# Interface edits in a nanobody designed against CutA

The target was divalent-cation tolerance protein CutA from the Bacteroidota/Chlorobiota group.

Target sequence: MIASSVAIVITSFPDSEVASEVVNTLVAENLAACGTISGPSRSIYRWKGEVVQENEHTIILKTHQQCVTKLVNRLTTLHPYEVPEVLVFPAQSAAEGYESWVTSQCSRQFPTDPGSD

Starting nanobody, numbered sequentially along the chain: EVQLQASGGGFVQPGGSLRLSCAASGYIDEKQLIGWFRQAPGKEREFVSAIRWGDPGFTYYADSVKGRFTISRDNSKNTVYLQMNSLRAEDTATYYCAPIRLYRPFPSEEGYDYWGQGTQVTVSS

In silico complex, binder last:
Amino acid sequence: MIASSVAIVITSFPDSEVASEVVNTLVAENLAACGTISGPSRSIYRWKGEVVQENEHTIILKTHQQCVTKLVNRLTTLHPYEVPEVLVFPAQSAAEGYESWVTSQCSRQFPTDPGSD
Amino acid sequence: EVQLQASGGGFVQPGGSLRLSCAASGYIDEKQLIGWFRQAPGKEREFVSAIRWGDPGFTYYADSVKGRFTISRDNSKNTVYLQMNSLRAEDTATYYCAPIRLYRPFPSEEGYDYWGQGTQVTVSS
């Protein structure tokens, strides 16, 4: 089975309102087809030698493989964390209509020079 | 490293309002968060609010001040403002502004050595 052109990007935000503004920006700029904001979620990690627990909001973005670099760069610039969690996963497969829809939402941002033949 | 100077404190009655200013000297990076911390006598310094310097200017608030305080910025004046409304006795503190780094979800002024004197806000009848 050939991997889908759909890519999934996972990140975490400290505040749902800022997360919503960032996802809206990424969708409006055609860098993501959609994003789901879940939470609050409990994050557990080591910080300065201690295991801590904090509430965060998980964001799942869906985009086209050709837009991943632009999306990650833009997300990192907008992200409030110094070292944000930004993980990219290829979809092994996607339903036909969904894959086509993601492509149509992101094609404006494909790295093709519009002046080329 | 940017240096920041807080001003605009004063005495105010409960329910009153006050606006603090934080003037920056030097360049502020687009991603930089600038914000406010406060310290009451006998307590640890605590986070109040932050704003992203560049566009879009995302804002962050501690739960204790949400709905009462509004942070804003004027990039042409290199200044951040904190509008404090519906003030309460527990808002009494010395307020400091600082560059803020978020390290998964901890706001941190780590490494900032130029806190200055801050500006005193006193809320009492």

All complexes and binding outcomes were computed predictions, not measurements.

## Round 1

Changing binder arginine 52 to phenylalanine, arginine 104 to tyrosine and proline 105 to asparagine put the variant far behind the starting baseline in the prediction. Arg52 had hydrogen-bonded to the target's Thr77 backbone, Arg104 had formed salt bridges with target Glu56 and Glu85, and Pro105 had packed against target residues including Tyr45 and Tyr81. The variant could not be placed reliably, so its contacts were unknown.

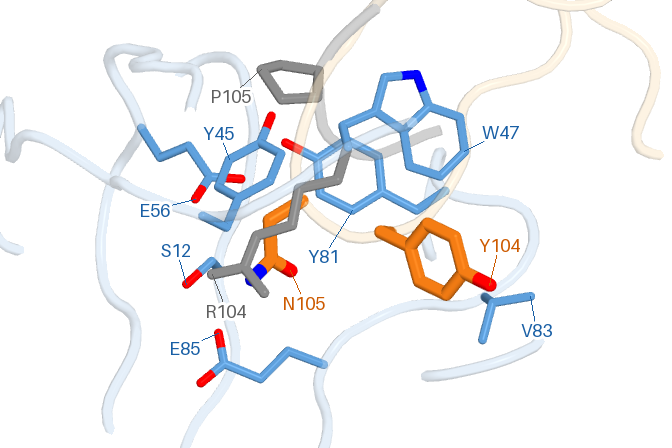
Arginine 104 to tyrosine and proline 105 to asparagine, with old side chains gray, new ones orange and target residues, including Tyr45 and Glu56, blue. In every panel, a dashed line is a polar contact in that particular model; the description keeps to bonds found in a majority of the models.

## Round 2

A variant combining leucine 33 to methionine, tyrosine 103 to phenylalanine, phenylalanine 106 to tyrosine and glutamate 110 to threonine underperformed in silico. In CDR3, Tyr103 and Phe106 had both touched target Trp47, while Glu110 paired with target Lys48. Losing that charge pair may have contributed, although no dependable structure emerged.

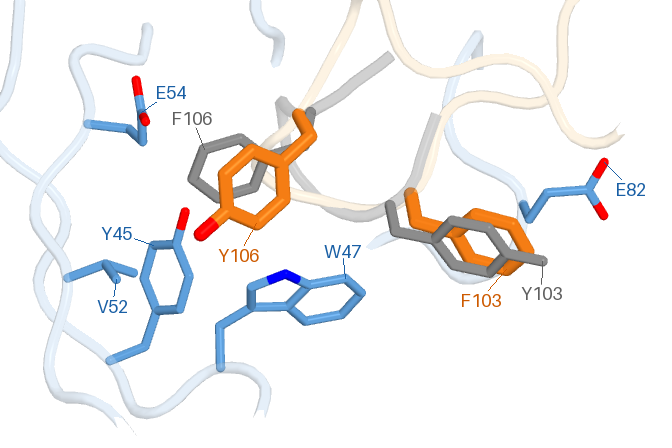
Phenylalanine 106 to tyrosine and tyrosine 103 to phenylalanine, near target Tyr45, Trp47 and Glu82.

## Round 3

With lysine 31 to tyrosine and phenylalanine 58 to leucine, the nanobody was expected to be a much weaker binder. Lys31 in CDR1 had hydrogen-bonded to the target's Thr76 backbone, and Phe58 in CDR2 had covered target helix residues Val18, Glu21, Val22 and Leu78. The new pose was uncertain, but leucine may have filled this largely nonpolar patch less well.

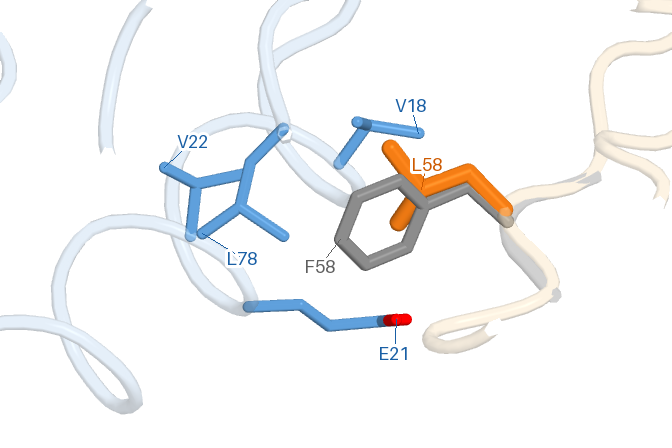
Phenylalanine 58 to leucine, overlaid on the baseline pose beside target Val18, Val22 and Leu78.

## Round 4

Proline 56 to leucine, phenylalanine 58 to isoleucine and serine 108 to leucine together came out behind in the prediction. Binder Pro56 and Phe58 had both rested on target Leu78, whereas Ser108 had no persistent contact. Removal of the aromatic ring was again a possible cause, with no reliable complex to confirm it.

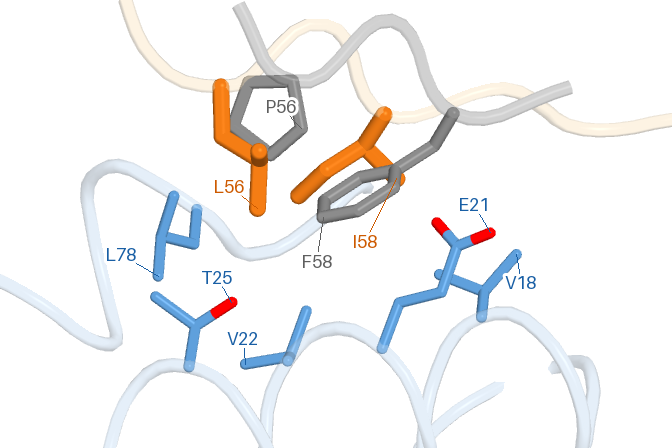
Phenylalanine 58 to isoleucine and proline 56 to leucine, near target Val18, Val22 and Leu78.

## Round 5

The edits were leucine 33 to tryptophan, proline 56 to leucine and tyrosine 103 to valine, and the variant greatly underperformed in silico. Binder Leu33 had only grazed target Pro80, while Tyr103 lay against target Trp47 and Glu82. Valine may have been too short to replace that packing, though the binding geometry was unresolved.

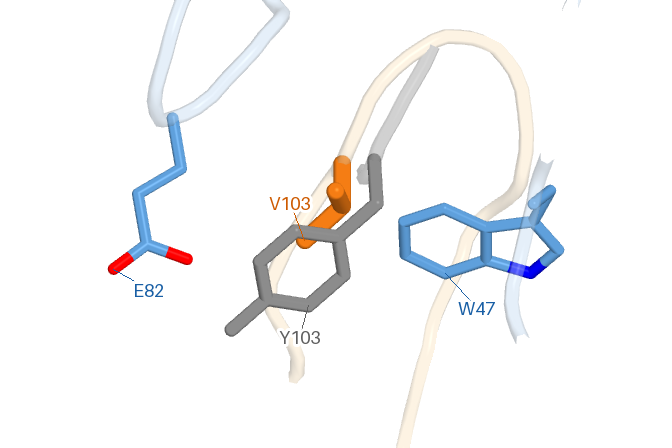
Tyrosine 103 to valine, beside target Trp47 and Glu82.

## Round 6

Arginine 104 to glutamine with proline 105 to threonine was expected to give a weaker binder. Neutral glutamine could not retain the salt bridges to target Glu56 and Glu85, and threonine lacked proline's backbone constraint. Without a trustworthy pose, neither difference could be identified as the cause.

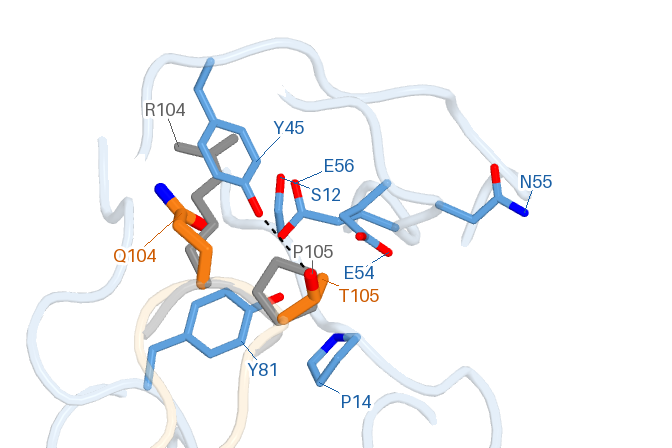
Proline 105 to threonine and arginine 104 to glutamine, near target Tyr45, Glu56 and Tyr81.

## Round 7

Pairing phenylalanine 58 to leucine with tyrosine 103 to asparagine left the design far behind in the prediction. The edits removed aromatic rings from both the target's helical patch and its Trp47 region. Weakening separate anchors at once might explain why no convincing pose was found.

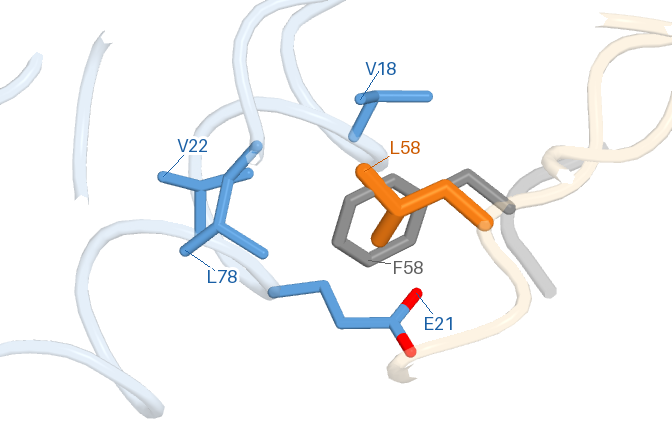
Phenylalanine 58 to leucine, beside target Val18, Glu21, Val22 and Leu78.

## Round 8

A CDR3 carrying leucine 102 to isoleucine, tyrosine 103 to isoleucine, proline 105 to aspartate and glutamate 110 to threonine underperformed by a wide margin in silico. Binder Leu102 had contacted target Pro80 and Tyr81 and bonded backbone to backbone with Glu82. The new contacts were undetermined, but Asp105 may have been repelled by target Glu54 and Glu56, which the proline had touched.

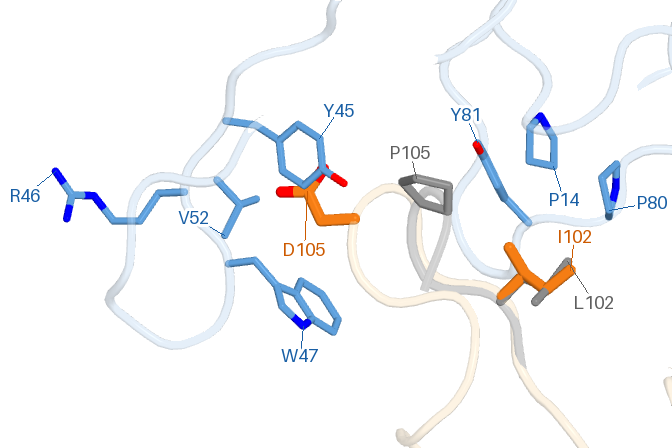
Proline 105 to aspartate and leucine 102 to isoleucine, overlaid on the baseline pose near target Tyr45, Pro80 and Tyr81.

## Round 9

After proline 56 to glycine, leucine 102 to valine, tyrosine 103 to asparagine and proline 105 to glutamine, a much weaker binder was expected. Replacing both prolines may have loosened the loops, while smaller residues at 102 and 103 offered less surface to target Tyr81 and Trp47. No reliable placement was obtained.

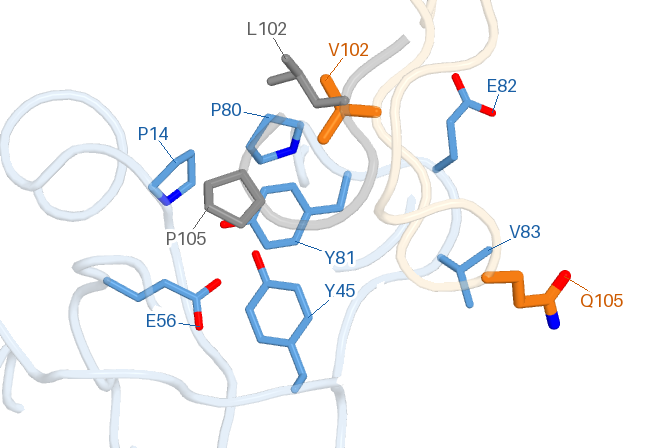
Proline 105 to glutamine and leucine 102 to valine, overlaid on the baseline pose near target Pro14, Tyr45 and Tyr81.

## Round 10

Phenylalanine 58 to tyrosine and phenylalanine 106 to tyrosine jointly underperformed in silico, leaving the starting design as the baseline. Phe58 had faced the target's helices, and Phe106 its strand residues Tyr45, Trp47, Val52 and Glu54. Burying an unpaired hydroxyl at either site could have been costly, but the pose was too uncertain to tell.

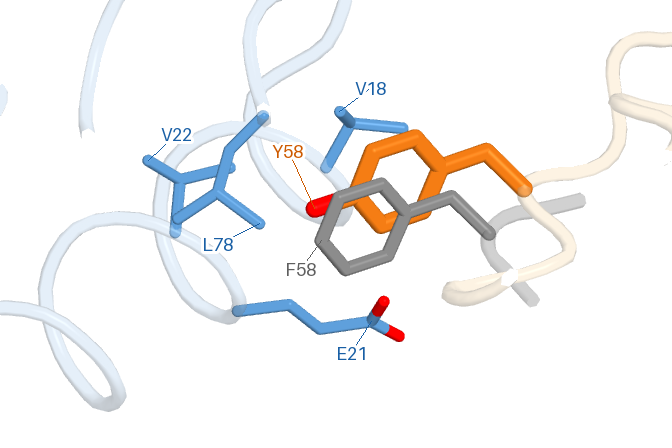
Phenylalanine 58 to tyrosine, beside target Val18, Glu21, Val22 and Leu78.

## Round 11

Leucine 33 to phenylalanine, aspartate 55 to glutamate, proline 56 to leucine and leucine 102 to methionine together came out ahead in the prediction and entered the baseline. Phe33 packed against target Pro80, which leucine had only brushed. Unlike the shorter aspartate, Glu55 formed a salt bridge with target Arg74 and touched Leu78, although it also approached the target's negatively charged Glu29. Leu56 reached target Val22 as well as Leu78, and Met102 preserved the earlier contacts.

Elsewhere, binder Lys31 and Arg52 gained hydrogen bonds to the target backbone, and Tyr60 to target Asp15. Greater side-chain reach plausibly helped, though no edit was isolated.

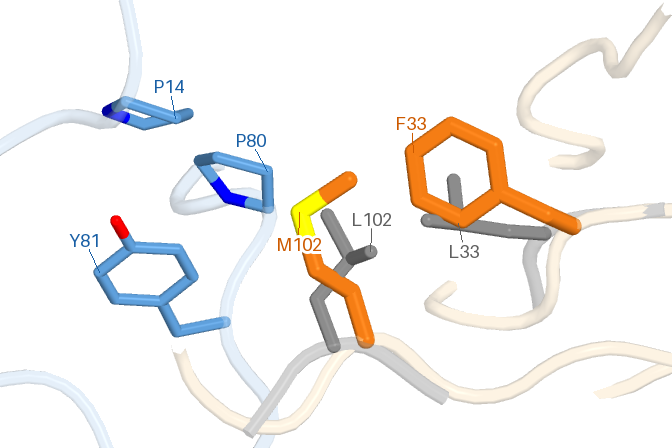
Leucine 102 to methionine and leucine 33 to phenylalanine, near target Pro14, Pro80 and Tyr81.

## Round 12

Arginine 52 to phenylalanine with arginine 104 to tyrosine outperformed the new baseline in silico, and both edits were kept. Phe52 exchanged hydrogen bonds to the target's Thr77 and Leu78 backbone for packing against Pro80. Tyr104 gave up the salt bridges and lay against target Tyr45 and Trp47. Binder Met102 also reached target Pro14, and Glu55 no longer sat close to target Glu29. The added packing and reduced repulsion apparently outweighed the lost polar contacts.

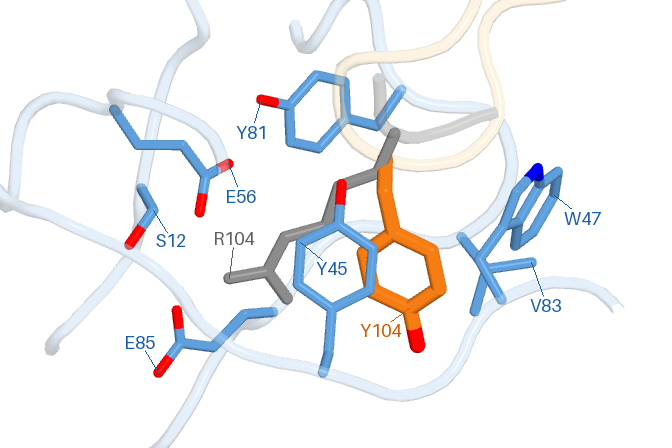
Arginine 104 to tyrosine, among target Tyr45, Trp47, Glu56 and Glu85.

## Round 13

Phenylalanine 52 to tyrosine, leucine 56 to phenylalanine, tyrosine 103 to histidine and tyrosine 104 to glycine were together expected to make a weaker binder. Tyr52 added a hydrogen bond to the target's His79 backbone, and Phe56 traded target Val22 for Thr25. However, His103 lost target Glu82, Gly104 lost target Tyr45 and Trp47, and neighboring binder residues Arg101 and Met102 shed packing. The CDR3 losses probably exceeded any CDR2 gain.

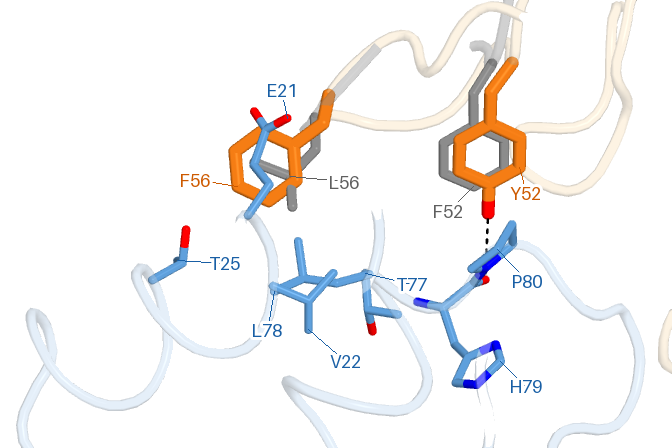
Leucine 56 to phenylalanine and phenylalanine 52 to tyrosine, near target Thr25, Leu78, His79 and Pro80.

## Round 14

The combination of glutamate 55 to threonine, leucine 56 to arginine, tyrosine 103 to glycine and tyrosine 104 to phenylalanine fell far behind in the prediction. It removed the binder's acidic partner for target Arg74, put a charge where leucine had met target Val22 and Leu78, and eliminated the ring at 103. Any of these could have hurt, and the complex was not reliably modeled.

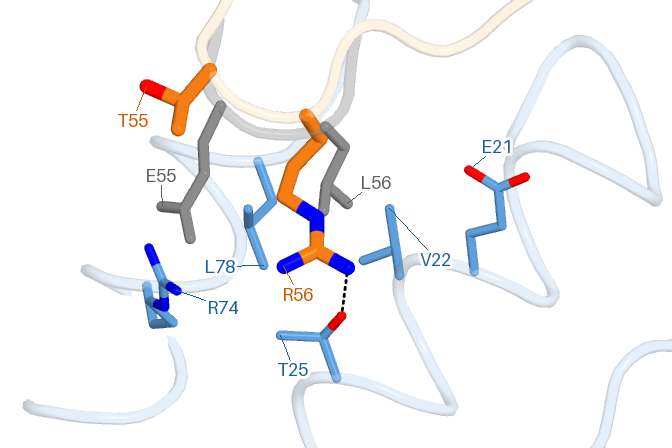
Leucine 56 to arginine and glutamate 55 to threonine, near target Val22, Arg74 and Leu78.

## Round 15

With lysine 31 to isoleucine, phenylalanine 52 to serine, phenylalanine 58 to tryptophan and glutamate 110 to arginine, the design heavily underperformed in silico. Isoleucine's side chain could not reproduce Lys31's hydrogen bonds to the target backbone at Thr76, His79 and Tyr81. Although the pose was uncertain, Ser52 probably covered target Pro80 poorly, Trp58 may have crowded the helices, and Arg110 risked repelling target Lys48.

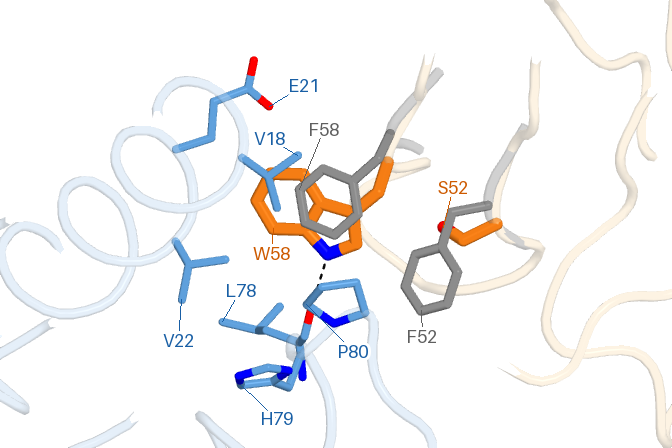
Phenylalanine 58 to tryptophan and phenylalanine 52 to serine, near target Val18, Val22 and Pro80.

## Round 16

Glutamine 32 to arginine, proline 105 to asparagine and phenylalanine 106 to histidine were expected to yield a stronger binder, which became the baseline. Arg32 formed a salt bridge with target Glu82, where glutamine had made no lasting contact. Asn105 packed less widely than proline but hydrogen-bonded to the target's Asn55 backbone. His106 kept most of phenylalanine's packing and hydrogen-bonded to target Tyr45. These polar gains seemed to offset binder Met102's withdrawal from target Pro14 and Pro80.

The baseline now held every edit from round 1, suggesting that their value depended on the surrounding residues.

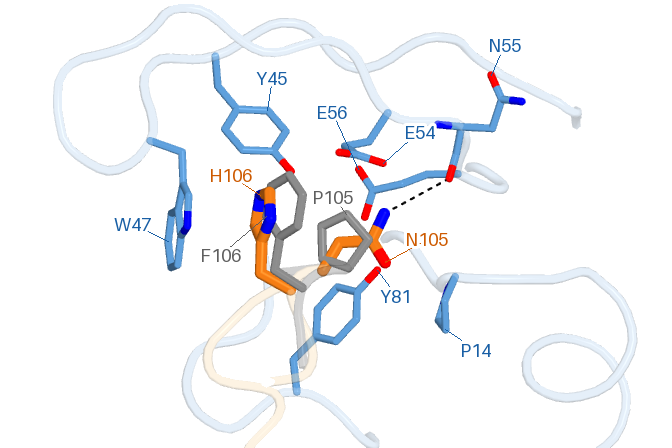
Proline 105 to asparagine and phenylalanine 106 to histidine, near target Tyr45, Trp47 and Asn55.

## Round 17

Leucine 56 to tyrosine, phenylalanine 58 to leucine and tyrosine 103 to glutamate came out far behind in the prediction. Tyr56 added contacts on the target's helices, but Leu58 lost target Glu21 and Val22. Glu103 still touched target Trp47 but lost tyrosine's backbone-to-backbone bonds with Glu82 and Val83, perhaps through repulsion by Glu82. Binder Tyr60 and Asn105 also lost their hydrogen bonds.

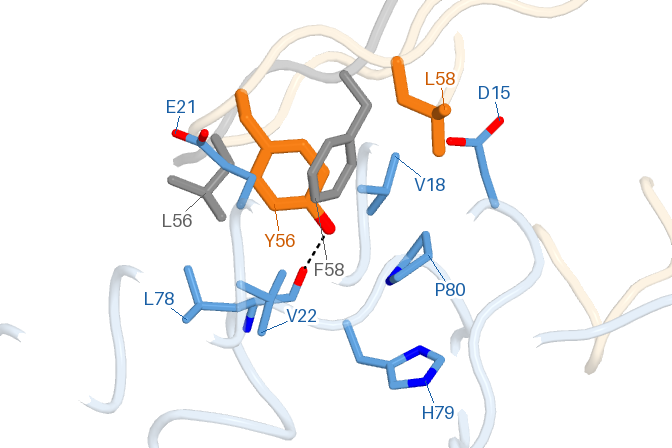
Leucine 56 to tyrosine and phenylalanine 58 to leucine, near target Val18, Glu21, Val22 and Leu78.

## Final design and target preferences

The best design came from round 16, carried the edits of rounds 11, 12 and 16, and was expected to be a much stronger binder than the start.

Final sequence: EVQLQASGGGFVQPGGSLRLSCAASGYIDEKRFIGWFRQAPGKEREFVSAIFWGELGFTYYADSVKGRFTISRDNSKNTVYLQMNSLRAEDTATYYCAPIRMYYNHPSEEGYDYWGQGTQVTVSS

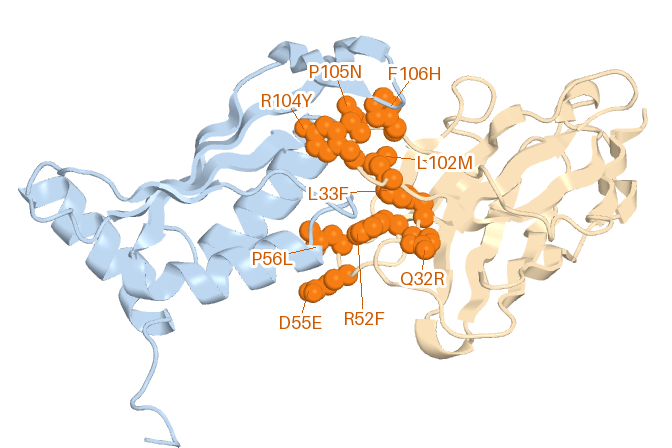
The final complex, with the target pale blue, the binder pale orange and side chains differing from the start as orange spheres.

The predictions favored nonpolar coverage of the target's helices and Pro80, supplied by binder Phe33, Phe52, Leu56 and Phe58. In CDR3, they favored Met102 and Tyr103 pairing with the target backbone around Glu82, rings at 103, 104 and 106 against the target's Tyr45 and Trp47 surface, and a hydrogen-bonding Asn105. Complementary charges completed the interface: binder Arg32 and Arg101 with target Glu82, Glu55 with target Arg74, and Glu110 with target Lys48. Binder Lys31 and Tyr60 added hydrogen bonds.

The predictions disfavored every variant that replaced Phe58 or Tyr103, or removed the charge at 31, 55 or 110. Because edits always came in groups, these preferences applied to combinations and did not establish any single residue as essential.